# Antibody substitutions against a THUMP domain

The antibody Fv studied here covers a largely helical surface on the THUMP domain of ribosomal RNA large subunit methyltransferase K/L from Psychromonas ingrahamii. This surface mixes hydrophobic and charged side chains and borders an acidic loop.

Target sequence: QGYKVCLWSRFASRVLLKLSEFKVLDSMDLYLGCSNIPWETHFDVDKTFSIDFSGTNDEIRNTQFGALKIKDAIVDRFRKHFDERPNVQKRDADIRFNGRLWKDKATIYLDL

Starting binder: VH: QVQLVQSGAEVKKPGASVKVSCKASGYTFTSYLINWMRQAPGQGLEWMGWINPKRDKPTYADKFQGRVTFTLDTSISTAYMELSRLRSDDTAVYYCARVSYTVLVFAYWGQGTLVTVSS VL: DVVMTQSPLSLPVTLGQPASISCRSSQSLSKYGTFDRLHWYLQKPGQSPQLLIYLASRRASGVPDRFSGSGSGTDFTLKISRVEAEDVGVYYCMQDFQKPYTFGQGTKLEIK

Structure prediction before any mutation:
């Protein structure tokens, strides 16, 4: 059981579920596009989350800035919908998300 | 479509209480805070606080703490605001409101409920 | 609390002419270095408030393009390029940067 799960996890270590995609020219676009994602259907506020982000463009020039904008959108949505704030945890987060920016298109994934 | 429909106007005497209802439709009631504002005649708007329908958890602006109570009946998608120990300066139109899905700003408002407090 | 100060409080305007309303906040409303949490509402006579402009400069759905917002930090402006009869009412700026959420005193726009 545990051995079988570990082997499949290693073989399929990045199972990604696409949550959304949208055009992104600047950080406002990334924030607003992410604000449309119903994050609260994917995890409860008592869970921790992390964001990996890859890709850049002319306005979003480093991946840490991209990850920060997604985090900002998640936190703001929980605050405005529920008056609650989930915690970011860089390592061993309960829920992991991925953002990818390529040719001015962002795609957001849940990392299963 | 999202609608917030409030109870009708009320006339009250000082010292009484009033309970205003806000019936929500067109969305999942527990997915959004219900905000309460008021507007005295000829005056601007005041934010009174909100209630989290998922947690049944109110938050009150300090000015109203101790006199206002927010409650819910989730079976009929309705929020309530009760204001006690009414004074003449509580005469106002009371509004419920909800944020928009995409922009997270108040885009959906009830029609308002006039509460008149007079001797 | 964040104090929102509007000017003018009364604004008589001739039909077809431009109008401009100022809003100043007692502290910066800039969030994340990306946008300002400043919004504009119109309350027509006998009606509840309706959203006109969000995040300082973006028009809400269905709002005519004669309405525009600008500014950042602590100083914001709503402009109407050509006033029409249906624009009569009270205009409020509002911040949701932090609790308690606060509104300006209102600017009553009238046709003279």
């Amino acid at each position: 059981q545990g051995y079988k799960v570990c082997l499949w996890s290693r073989f399929a270590s990045r199972v990604l579920l696409k949550l959304s995609e949208f055009k992104v020219l600047d950080s406002m676009d990334l924030y607003l596009g992410c604000s449309n994602i119903p994050w609260e259907t994917h995890f409860d506020v008592d869970k921790t989350f992390s964001i990996d982000f890859s890709g850049t463009n002319d306005e979003i020039r480093n991946t840490q800035f991209g990850a920060l904008k997604i985090k900002d959108a998640i936190v703001d949505r929980f605050r405005k919908h529920f008056d609650e704030r989930p915690n970011v945890q860089k390592r061993d987060a309960d829920i992991r998300f991925n953002g990818r920016l390529w040719k001015d298109k962002a795609t957001i994934y849940l990392d299963l | 479509q999202v609608q917030l429909v409030q109870s009708g106007a009320e006339v009250k005497k000082p010292g009484a209480s009033v309970k205003v209802s806000c019936k929500a439709s067109g969305y999942t009631f527990t997915s959004y805070l219900i905000n309460w504002m008021r507007q005295a005649p000829g005056q601007g708007l005041e934010w009174m606080g909100w209630i989290n329908p998922k947690r049944d958890k109110p938050t009150y602006a300090d000015k109203f703490q101790g006199r206002v109570t927010f409650t819910l009946d989730t079976s009929i998608s309705t929020a309530y605001m009760e204001l006690s120990r009414l004074r003449s300066d509580d005469t106002a139109v009371y509004y419920c409101a909800r944020v928009s899905y995409t922009v997270l700003v108040f885009a959906y408002w009830g029609q308002g409920t006039l509460v008149t407090v007079s001797s | 609390d964040v104090v929102m100060t509007q000017s003018p409080l009364s604004l008589p305007v001739t039909l077809g002419q431009p109008a401009s309303i100022s809003c100043r906040s007692s502290q910066s409303l800039s969030k994340y270095g990306t946008f300002d949490r400043l919004h504009w509402y119109l309350q027509k006579p006998g009606q509840s408030p309706q959203l006109l402009i969000y995040l300082a400069s973006r028009r809400a759905s269905g709002v005519p393009d004669r309405f525009s917002g600008s500014g950042s930090g602590t100083d914001f402006t709503l402009k109407i390029s050509r006033v029409e009869a249906e624009d009569v009412g009270v205009y409020y700026c509002m911040q949701d940067f932090q609790k308690p959420y606060t509104f300006g005193q209102g600017t009553k726009l009238e046709i003279k």

All structures and binding outcomes are predicted, not measured. H: and L: mark the binder's heavy and light chains, each numbered sequentially, and unprefixed residues belong to the target. Each design is compared with the parent sequence, the best so far.

## H:Thr102Asn and L:Arg37Lys

Problem: How would a binder carrying these substitutions fare against the parent sequence?

Solution: Likely better, and both carry forward. H:Asn102 keeps threonine's packing against Asn36 and adds a hydrogen bond to it, as suits two amides. L:Lys37, like arginine, sits near the similarly charged Lys80. Neither substitution can be credited alone.

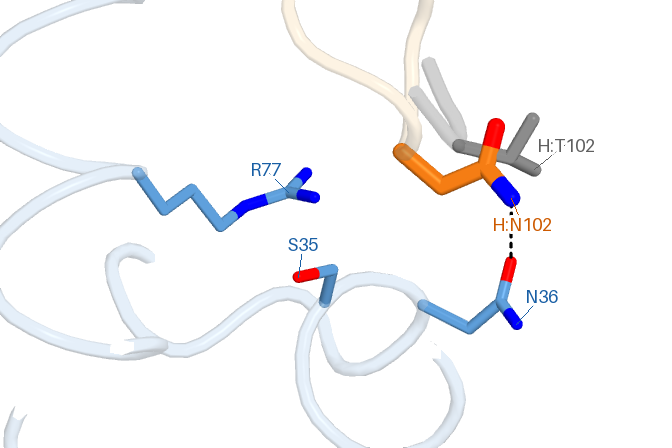
H:Thr102Asn, with the old side chain gray, the new one orange, and target residues Ser35, Asn36 and Arg77 blue. Here and below, any dashes link polar atoms that lie close in one sampled model; the description keeps to bonds found in a majority of the models.

## H:Thr30Tyr and H:Ser100Leu

Problem: Is binding impaired by this pair?

Solution: Yes, predicted binding is severely impaired. H:Tyr30 only grazes Phe82, as threonine did, while H:Leu100 loses serine's faint contact with His81. Neighboring H:Tyr101 loses contacts with Asn36 and His81, suggesting that leucine's bulk disturbs the loop.

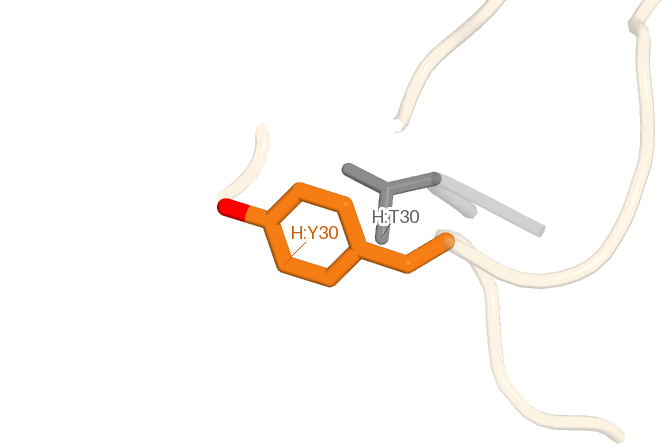
H:Thr30Tyr, with no target residue near enough to draw.

## H:Leu33Ala and H:Tyr101Asp

Problem: Does this design show enhanced affinity over the parent sequence?

Solution: No, predicted affinity is comparable, and the parent stays. H:Ala33 keeps the backbone hydrogen bond to His81 but loses leucine's packing on His81, Phe82 and Asp83, which H:Trp50 partly takes over. H:Asp101 trades tyrosine's contacts with Asn36, Arg77 and His81 for a salt bridge to Arg77. Gains and losses may cancel.

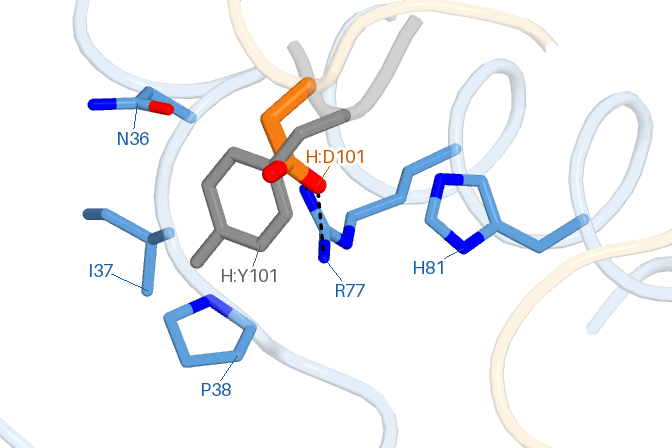
H:Tyr101Asp beside Asn36, Arg77 and His81.

## H:Tyr101Asp and L:Thr34Ser

Problem: With these substitutions, would the binder hold on more firmly?

Solution: Yes, a firmer hold is predicted, and both carry forward. Replacing tyrosine's packing, H:Asp101 forms a salt bridge with Arg77 and a hydrogen bond with His81, plausible partners for a carboxylate. L:Ser34 gives up threonine's packing on Ser27 and Met28 and its hydrogen bond to Lys69, which now bonds to the backbone of L:Gly33.

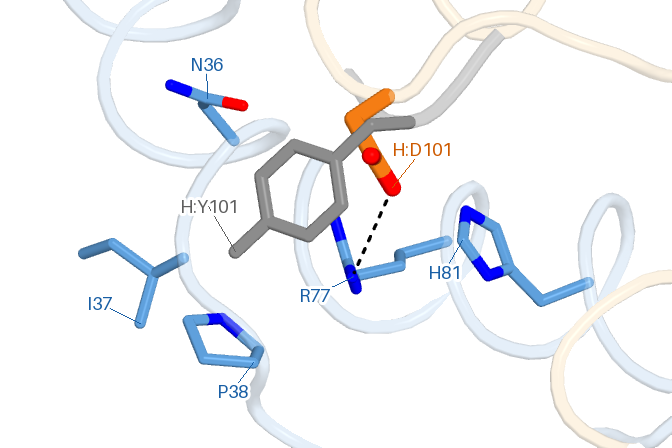
H:Tyr101Asp with Asn36, Arg77 and His81.

## H:Arg55Lys and H:Val103Ile

Problem: In which direction does this pair push binding?

Solution: Nowhere; predicted binding stays put. H:Lys55 preserves the positive charge and the salt bridge to Glu84. H:Ile103 skims Leu32, as valine did, and also Ser35, so its extra carbon apparently adds little.

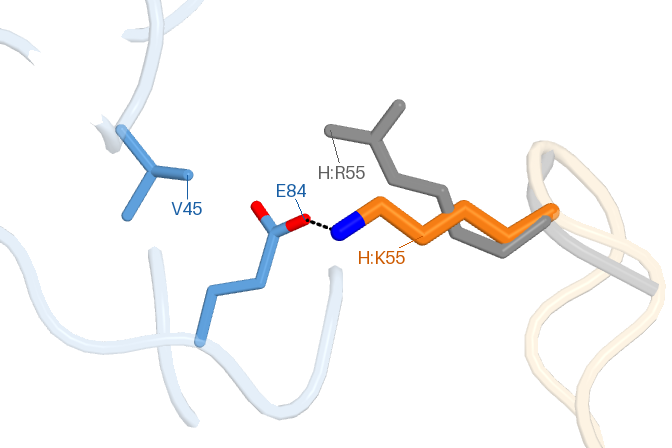
H:Arg55Lys near Val45 and Glu84.

## H:Thr30Trp and H:Val99Trp

Problem: Which binds more strongly, this design or the parent sequence?

Solution: The parent is predicted to be stronger. H:Trp30 remains at the fringe of Phe82. H:Trp99 keeps valine's packing on Lys80 and adds a hydrogen bond to its backbone, but L:Tyr101 loses its own bond to Lys80. The large ring may disturb the arrangement around this lysine.

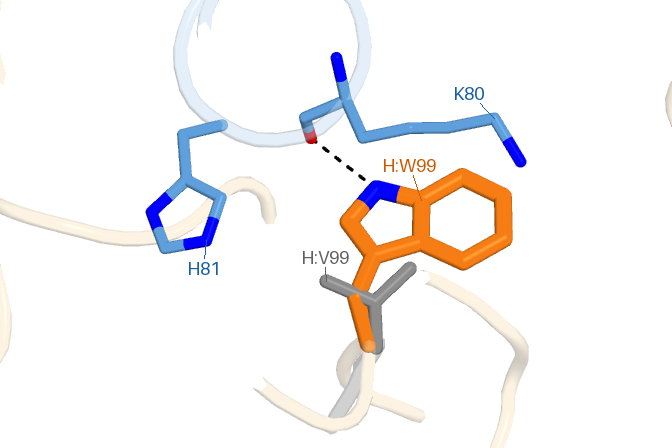
H:Val99Trp beside Lys80 and His81.

## H:Val99Gln and L:Gly33Lys

Problem: How would the binder fare with these substitutions?

Solution: Likely far worse than the parent. H:Gln99 still lies against Lys80, but L:Lys33 loses glycine's backbone hydrogen bond to Lys69, perhaps through charge repulsion. The salt bridge from H:Asp101 to Arg77 also disappears.

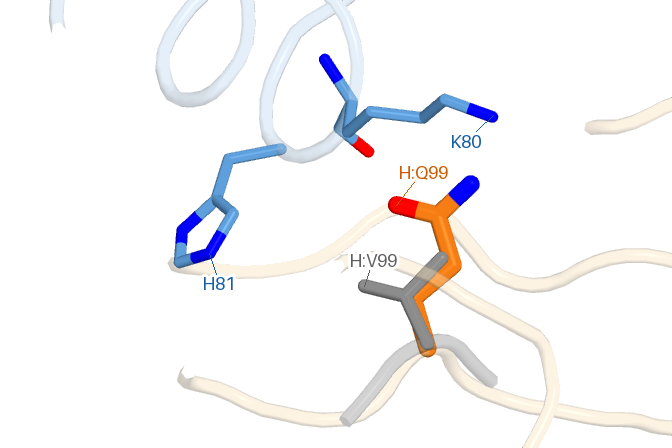
H:Val99Gln beside Lys80 and His81.

## H:Leu33Val and H:Trp50Asn

Problem: Do these substitutions impair binding?

Solution: No, predicted binding is preserved. H:Val33 retains the backbone bond to His81 and packing on His81 and Phe82, though not Asp83. H:Asn50 loses tryptophan's hydrogen bond and packing with Asp83. New contacts from H:Asn52 and H:Arg55 to Glu84 may compensate.

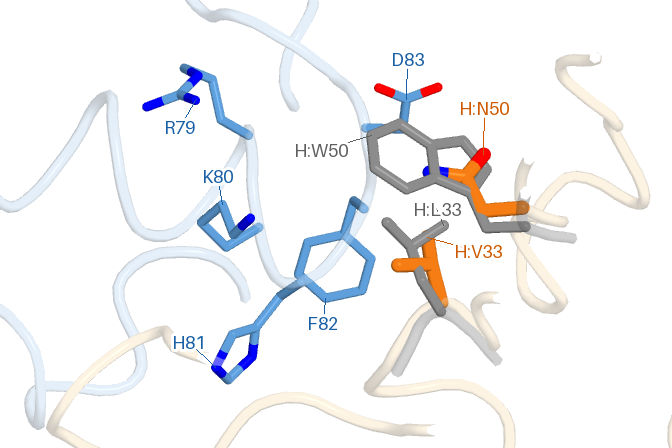
H:Leu33Val and H:Trp50Asn with His81, Phe82 and Asp83.

## H:Val99Asn and L:Lys99Val

Problem: Does this pair enhance affinity?

Solution: No, predicted affinity is diminished. H:Asn99 exchanges packing on Lys80 for a hydrogen bond to His81, and uncharged L:Val99 cannot keep lysine's salt bridge to Asp83. Either change could be responsible.

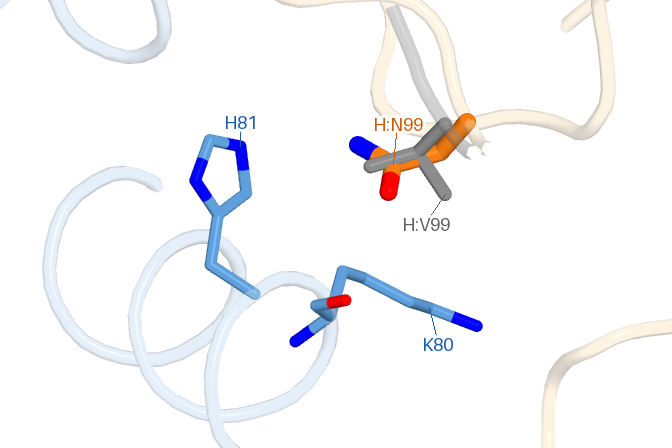
H:Val99Asn beside Lys80 and His81.

## H:Asn102Thr and L:Lys37Tyr

Problem: Would this design hold the target more firmly?

Solution: No, it is expected to hold about as firmly as before. H:Thr102 loosens the contact with Asn36. L:Lys37 forms a salt bridge with Asp76 in this parent, and tyrosine replaces it with a hydrogen bond and packing, possibly a fair exchange.

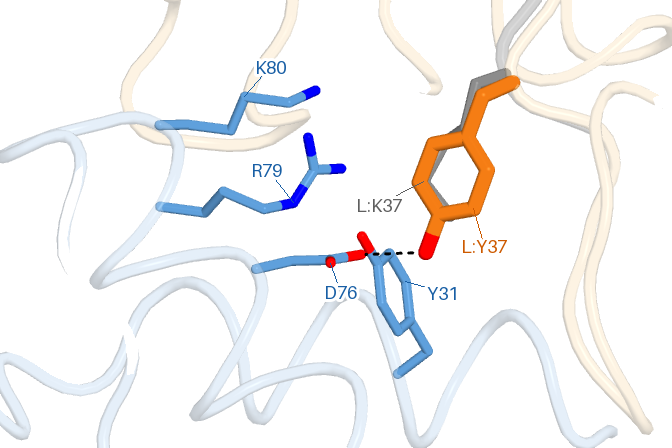
L:Lys37Tyr among Tyr31, Asp76, Arg79 and Lys80.

## H:Asn52Arg and L:Phe35Tyr

Problem: Which way do these substitutions move binding?

Solution: Sharply downward, in the prediction. H:Arg52 gains packing on Phe82 and a salt bridge to Glu84 but loses asparagine's hydrogen bond to the Phe82 backbone. L:Tyr35 keeps most of phenylalanine's packing, losing Ser27, and hydrogen-bonds to Lys69. The new polar contacts may not repay a poorer fit.

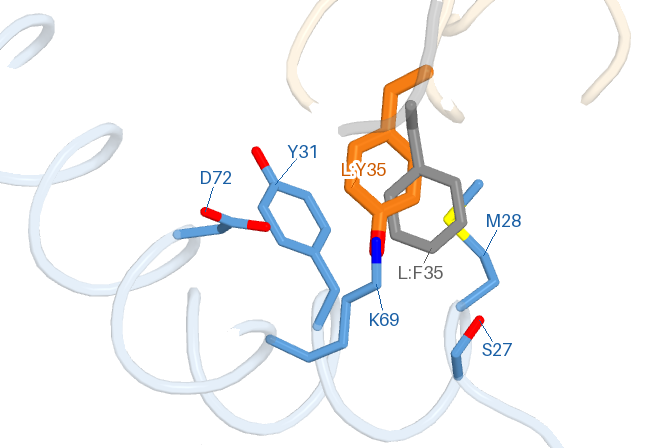
L:Phe35Tyr among Ser27, Met28, Tyr31 and Lys69.

## H:Tyr32Val and L:Gly33Thr

Problem: Ranked against the parent sequence, where does this design fall?

Solution: It is predicted to bind slightly more strongly, and both substitutions carry forward. H:Val32 rests on His81 as tyrosine did. L:Thr33 keeps the backbone bond to Lys69 and adds packing on Phe65, which may explain the small gain.

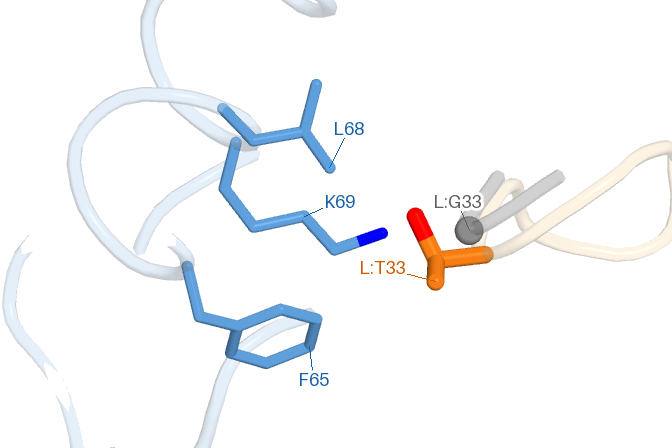
L:Gly33Thr near Phe65, Leu68 and Lys69.

## H:Arg55Lys and H:Val103Ile

Problem: How would this pair fare in the updated parent sequence?

Solution: Likely on par with that parent. H:Lys55 again keeps the Glu84 salt bridge. H:Val103 now sits against Leu32, whereas isoleucine only brushes it, so added size brings no closer fit.

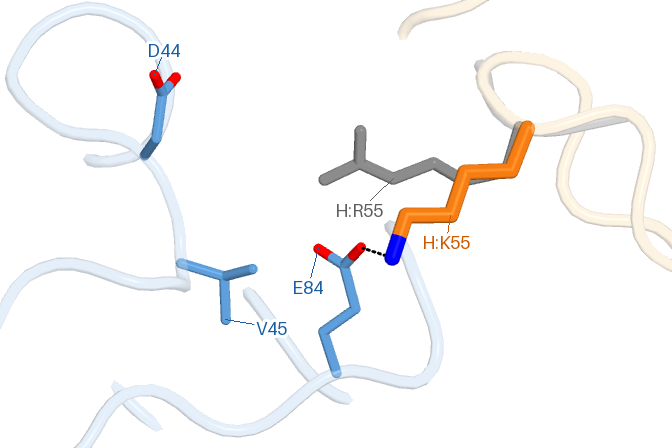
H:Arg55Lys near Asp44, Val45 and Glu84.

## H:Trp50Arg and H:Leu104Asn

Problem: Is binding impaired in this design?

Solution: Yes, modelled binding is impaired. H:Arg50 replaces tryptophan's hydrogen bond to Asp83 with a salt bridge. H:Asn104 keeps contact with Lys80 and bonds to His81, but loses leucine's packing on Ser35, Asp76 and Arg77. That loss may outweigh the polar gains.

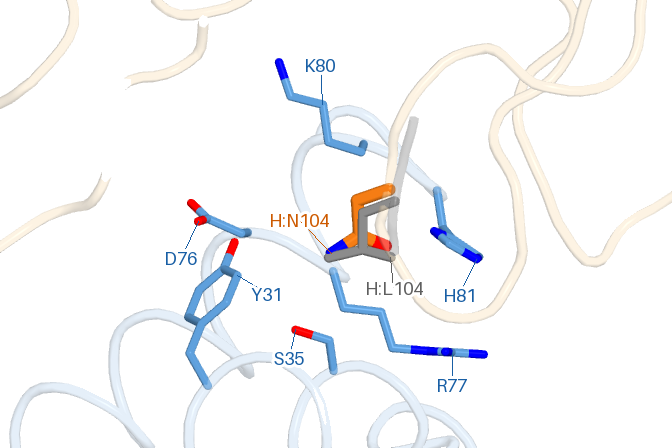
H:Leu104Asn among Ser35, Asp76, Arg77, Lys80 and His81.

## H:Arg55Lys and H:Ser100Ala

Problem: Is affinity enhanced by these substitutions?

Solution: No, computed affinity is comparable. H:Lys55 maintains the Glu84 salt bridge, and H:Ala100 loses only a glancing contact with His81. Serine's hydroxyl seems dispensable when the replacement is small.

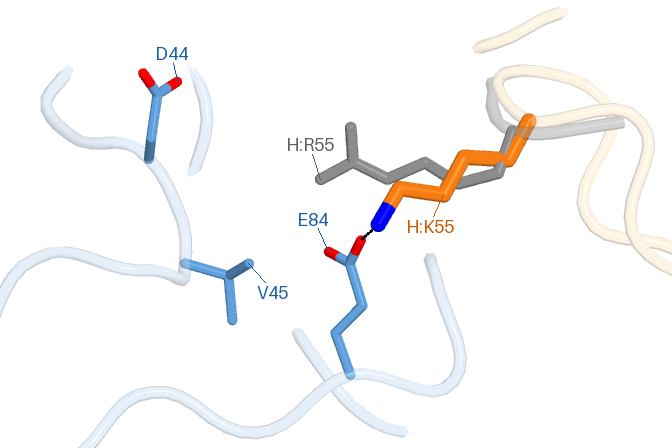
H:Arg55Lys with Asp44, Val45 and Glu84.

## H:Asn52Tyr and L:Leu55Asp

Problem: Would this pair give a firmer hold?

Solution: No, a far weaker one is predicted. In the parent, H:Asn52 bonds to the Phe82 backbone and L:Leu55 lies against Met28 and Tyr31. The design cannot be placed reliably on the target, so crowding by tyrosine or a charge against hydrophobic surface are only possible explanations.

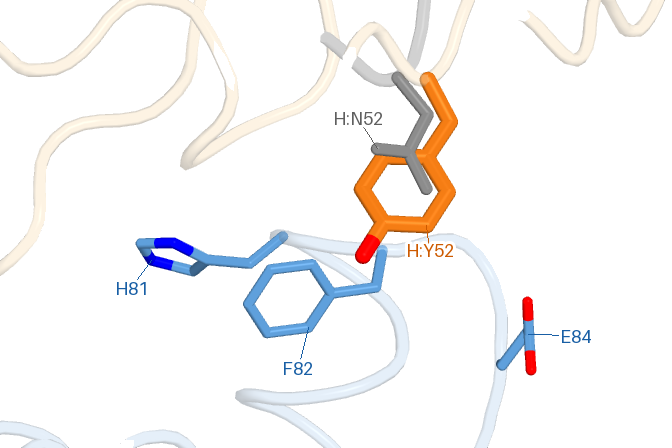
H:Asn52Tyr with His81, Phe82 and Glu84.

## H:Arg55Lys and H:Asn102Asp

Problem: In which direction does binding shift with this pair?

Solution: Neither way, according to the prediction. H:Lys55 still pairs with Glu84, and H:Asp102 meets Asn36 as the similarly shaped asparagine did.

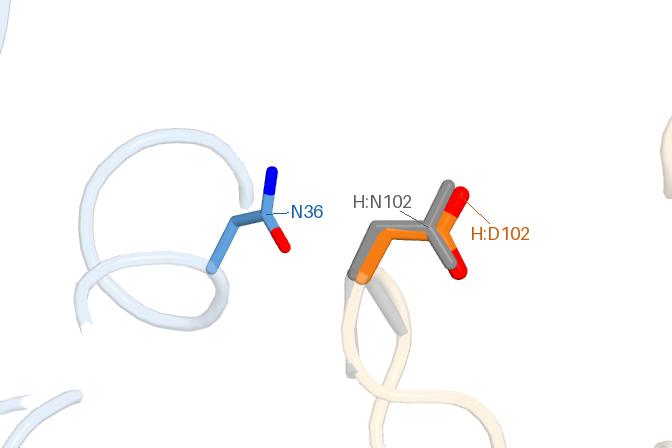
H:Asn102Asp beside Asn36.

## H:Leu104Lys and L:Thr33Trp

Problem: Does this design or the parent sequence bind more strongly?

Solution: The parent, by a wide predicted margin. H:Lys104 keeps leucine's packing partners and adds hydrogen bonds to Ser35, but brings positive charge near Arg77 and Lys80. L:Trp33 keeps the backbone bond to Lys69 yet loses threonine's contact with Phe65. Repulsion and excess bulk may both contribute.

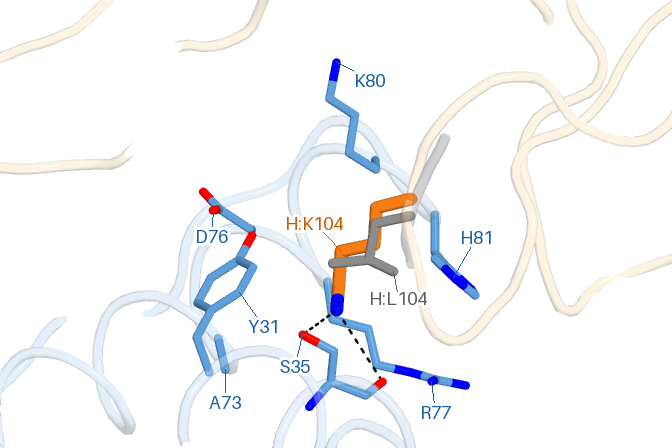
H:Leu104Lys among Ser35, Asp76, Arg77 and Lys80.

## H:Asn102Asp and L:Thr33Ile

Problem: Were the binder to carry these substitutions, how would it fare?

Solution: Likely on par with the parent. H:Asp102 trades packing on Asn36 for a backbone hydrogen bond to Ser35. L:Ile33 keeps threonine's contacts and reaches Leu68, a gain perhaps offset by the lost salt bridge between L:Lys99 and Asp83.

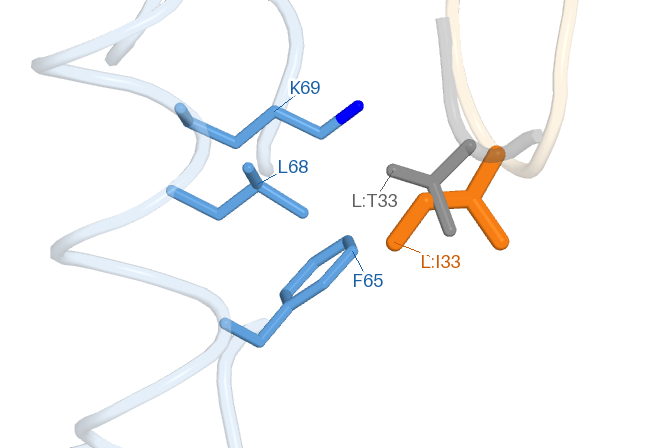
L:Thr33Ile near Phe65, Leu68 and Lys69.

## What the target wants from a binder

The best design combines H:Tyr32Val, H:Tyr101Asp, H:Thr102Asn, L:Gly33Thr, L:Thr34Ser and L:Arg37Lys. It is predicted to bind far better than the start, with a confidently modelled interface.

Its sequence: VH: QVQLVQSGAEVKKPGASVKVSCKASGYTFTSVLINWMRQAPGQGLEWMGWINPKRDKPTYADKFQGRVTFTLDTSISTAYMELSRLRSDDTAVYYCARVSDNVLVFAYWGQGTLVTVSS VL: DVVMTQSPLSLPVTLGQPASISCRSSQSLSKYTSFDKLHWYLQKPGQSPQLLIYLASRRASGVPDRFSGSGSGTDFTLKISRVEAEDVGVYYCMQDFQKPYTFGQGTKLEIK

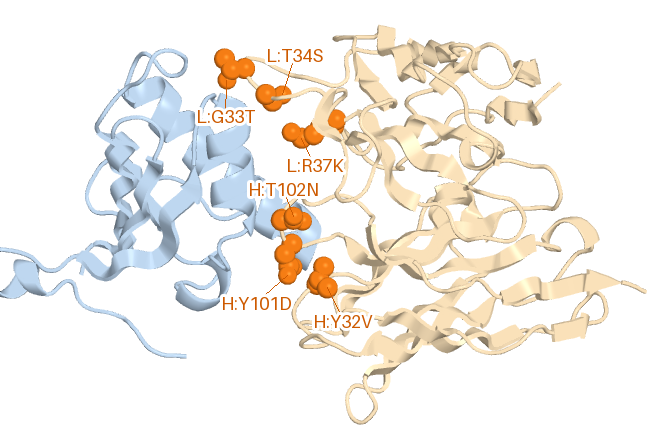
The whole complex, with the target pale blue, the binder pale orange and the substituted side chains as orange spheres.

Because substitutions come in pairs, preferences at single positions are inferences. The predictions favor moderately sized hydrophobic side chains at the center: H:Val99 against Lys80, and H:Leu104 across Ser35, Asp76, Arg77 and Lys80. They also favor nonpolar cover for Met28 and Tyr31 from L:Phe35 and L:Leu55, and threonine or isoleucine at L:33 against Phe65.

The favored polar contacts run from the H:33 backbone to His81, the L:33 backbone to Lys69, and H:Asn52 to the Phe82 backbone. Complementary charges surround them: arginine or lysine at H:55 for Glu84, L:Lys99 for Asp83, L:Asp96 for Lys80, L:Lys37 for Asp76, and L:Arg58 for Asp26 and Asp29. The salt bridge from H:Asp101 to Arg77 comes and goes, and is not among the best design's steady contacts.

The predictions tolerate smaller side chains at H:33 and conservative changes at H:102 and H:103. They disfavor designs with bulky residues at H:30, H:52, H:100 or L:33, large or polar replacements at H:99 or H:104, or an acid at L:55, even where a new hydrogen bond or salt bridge appears.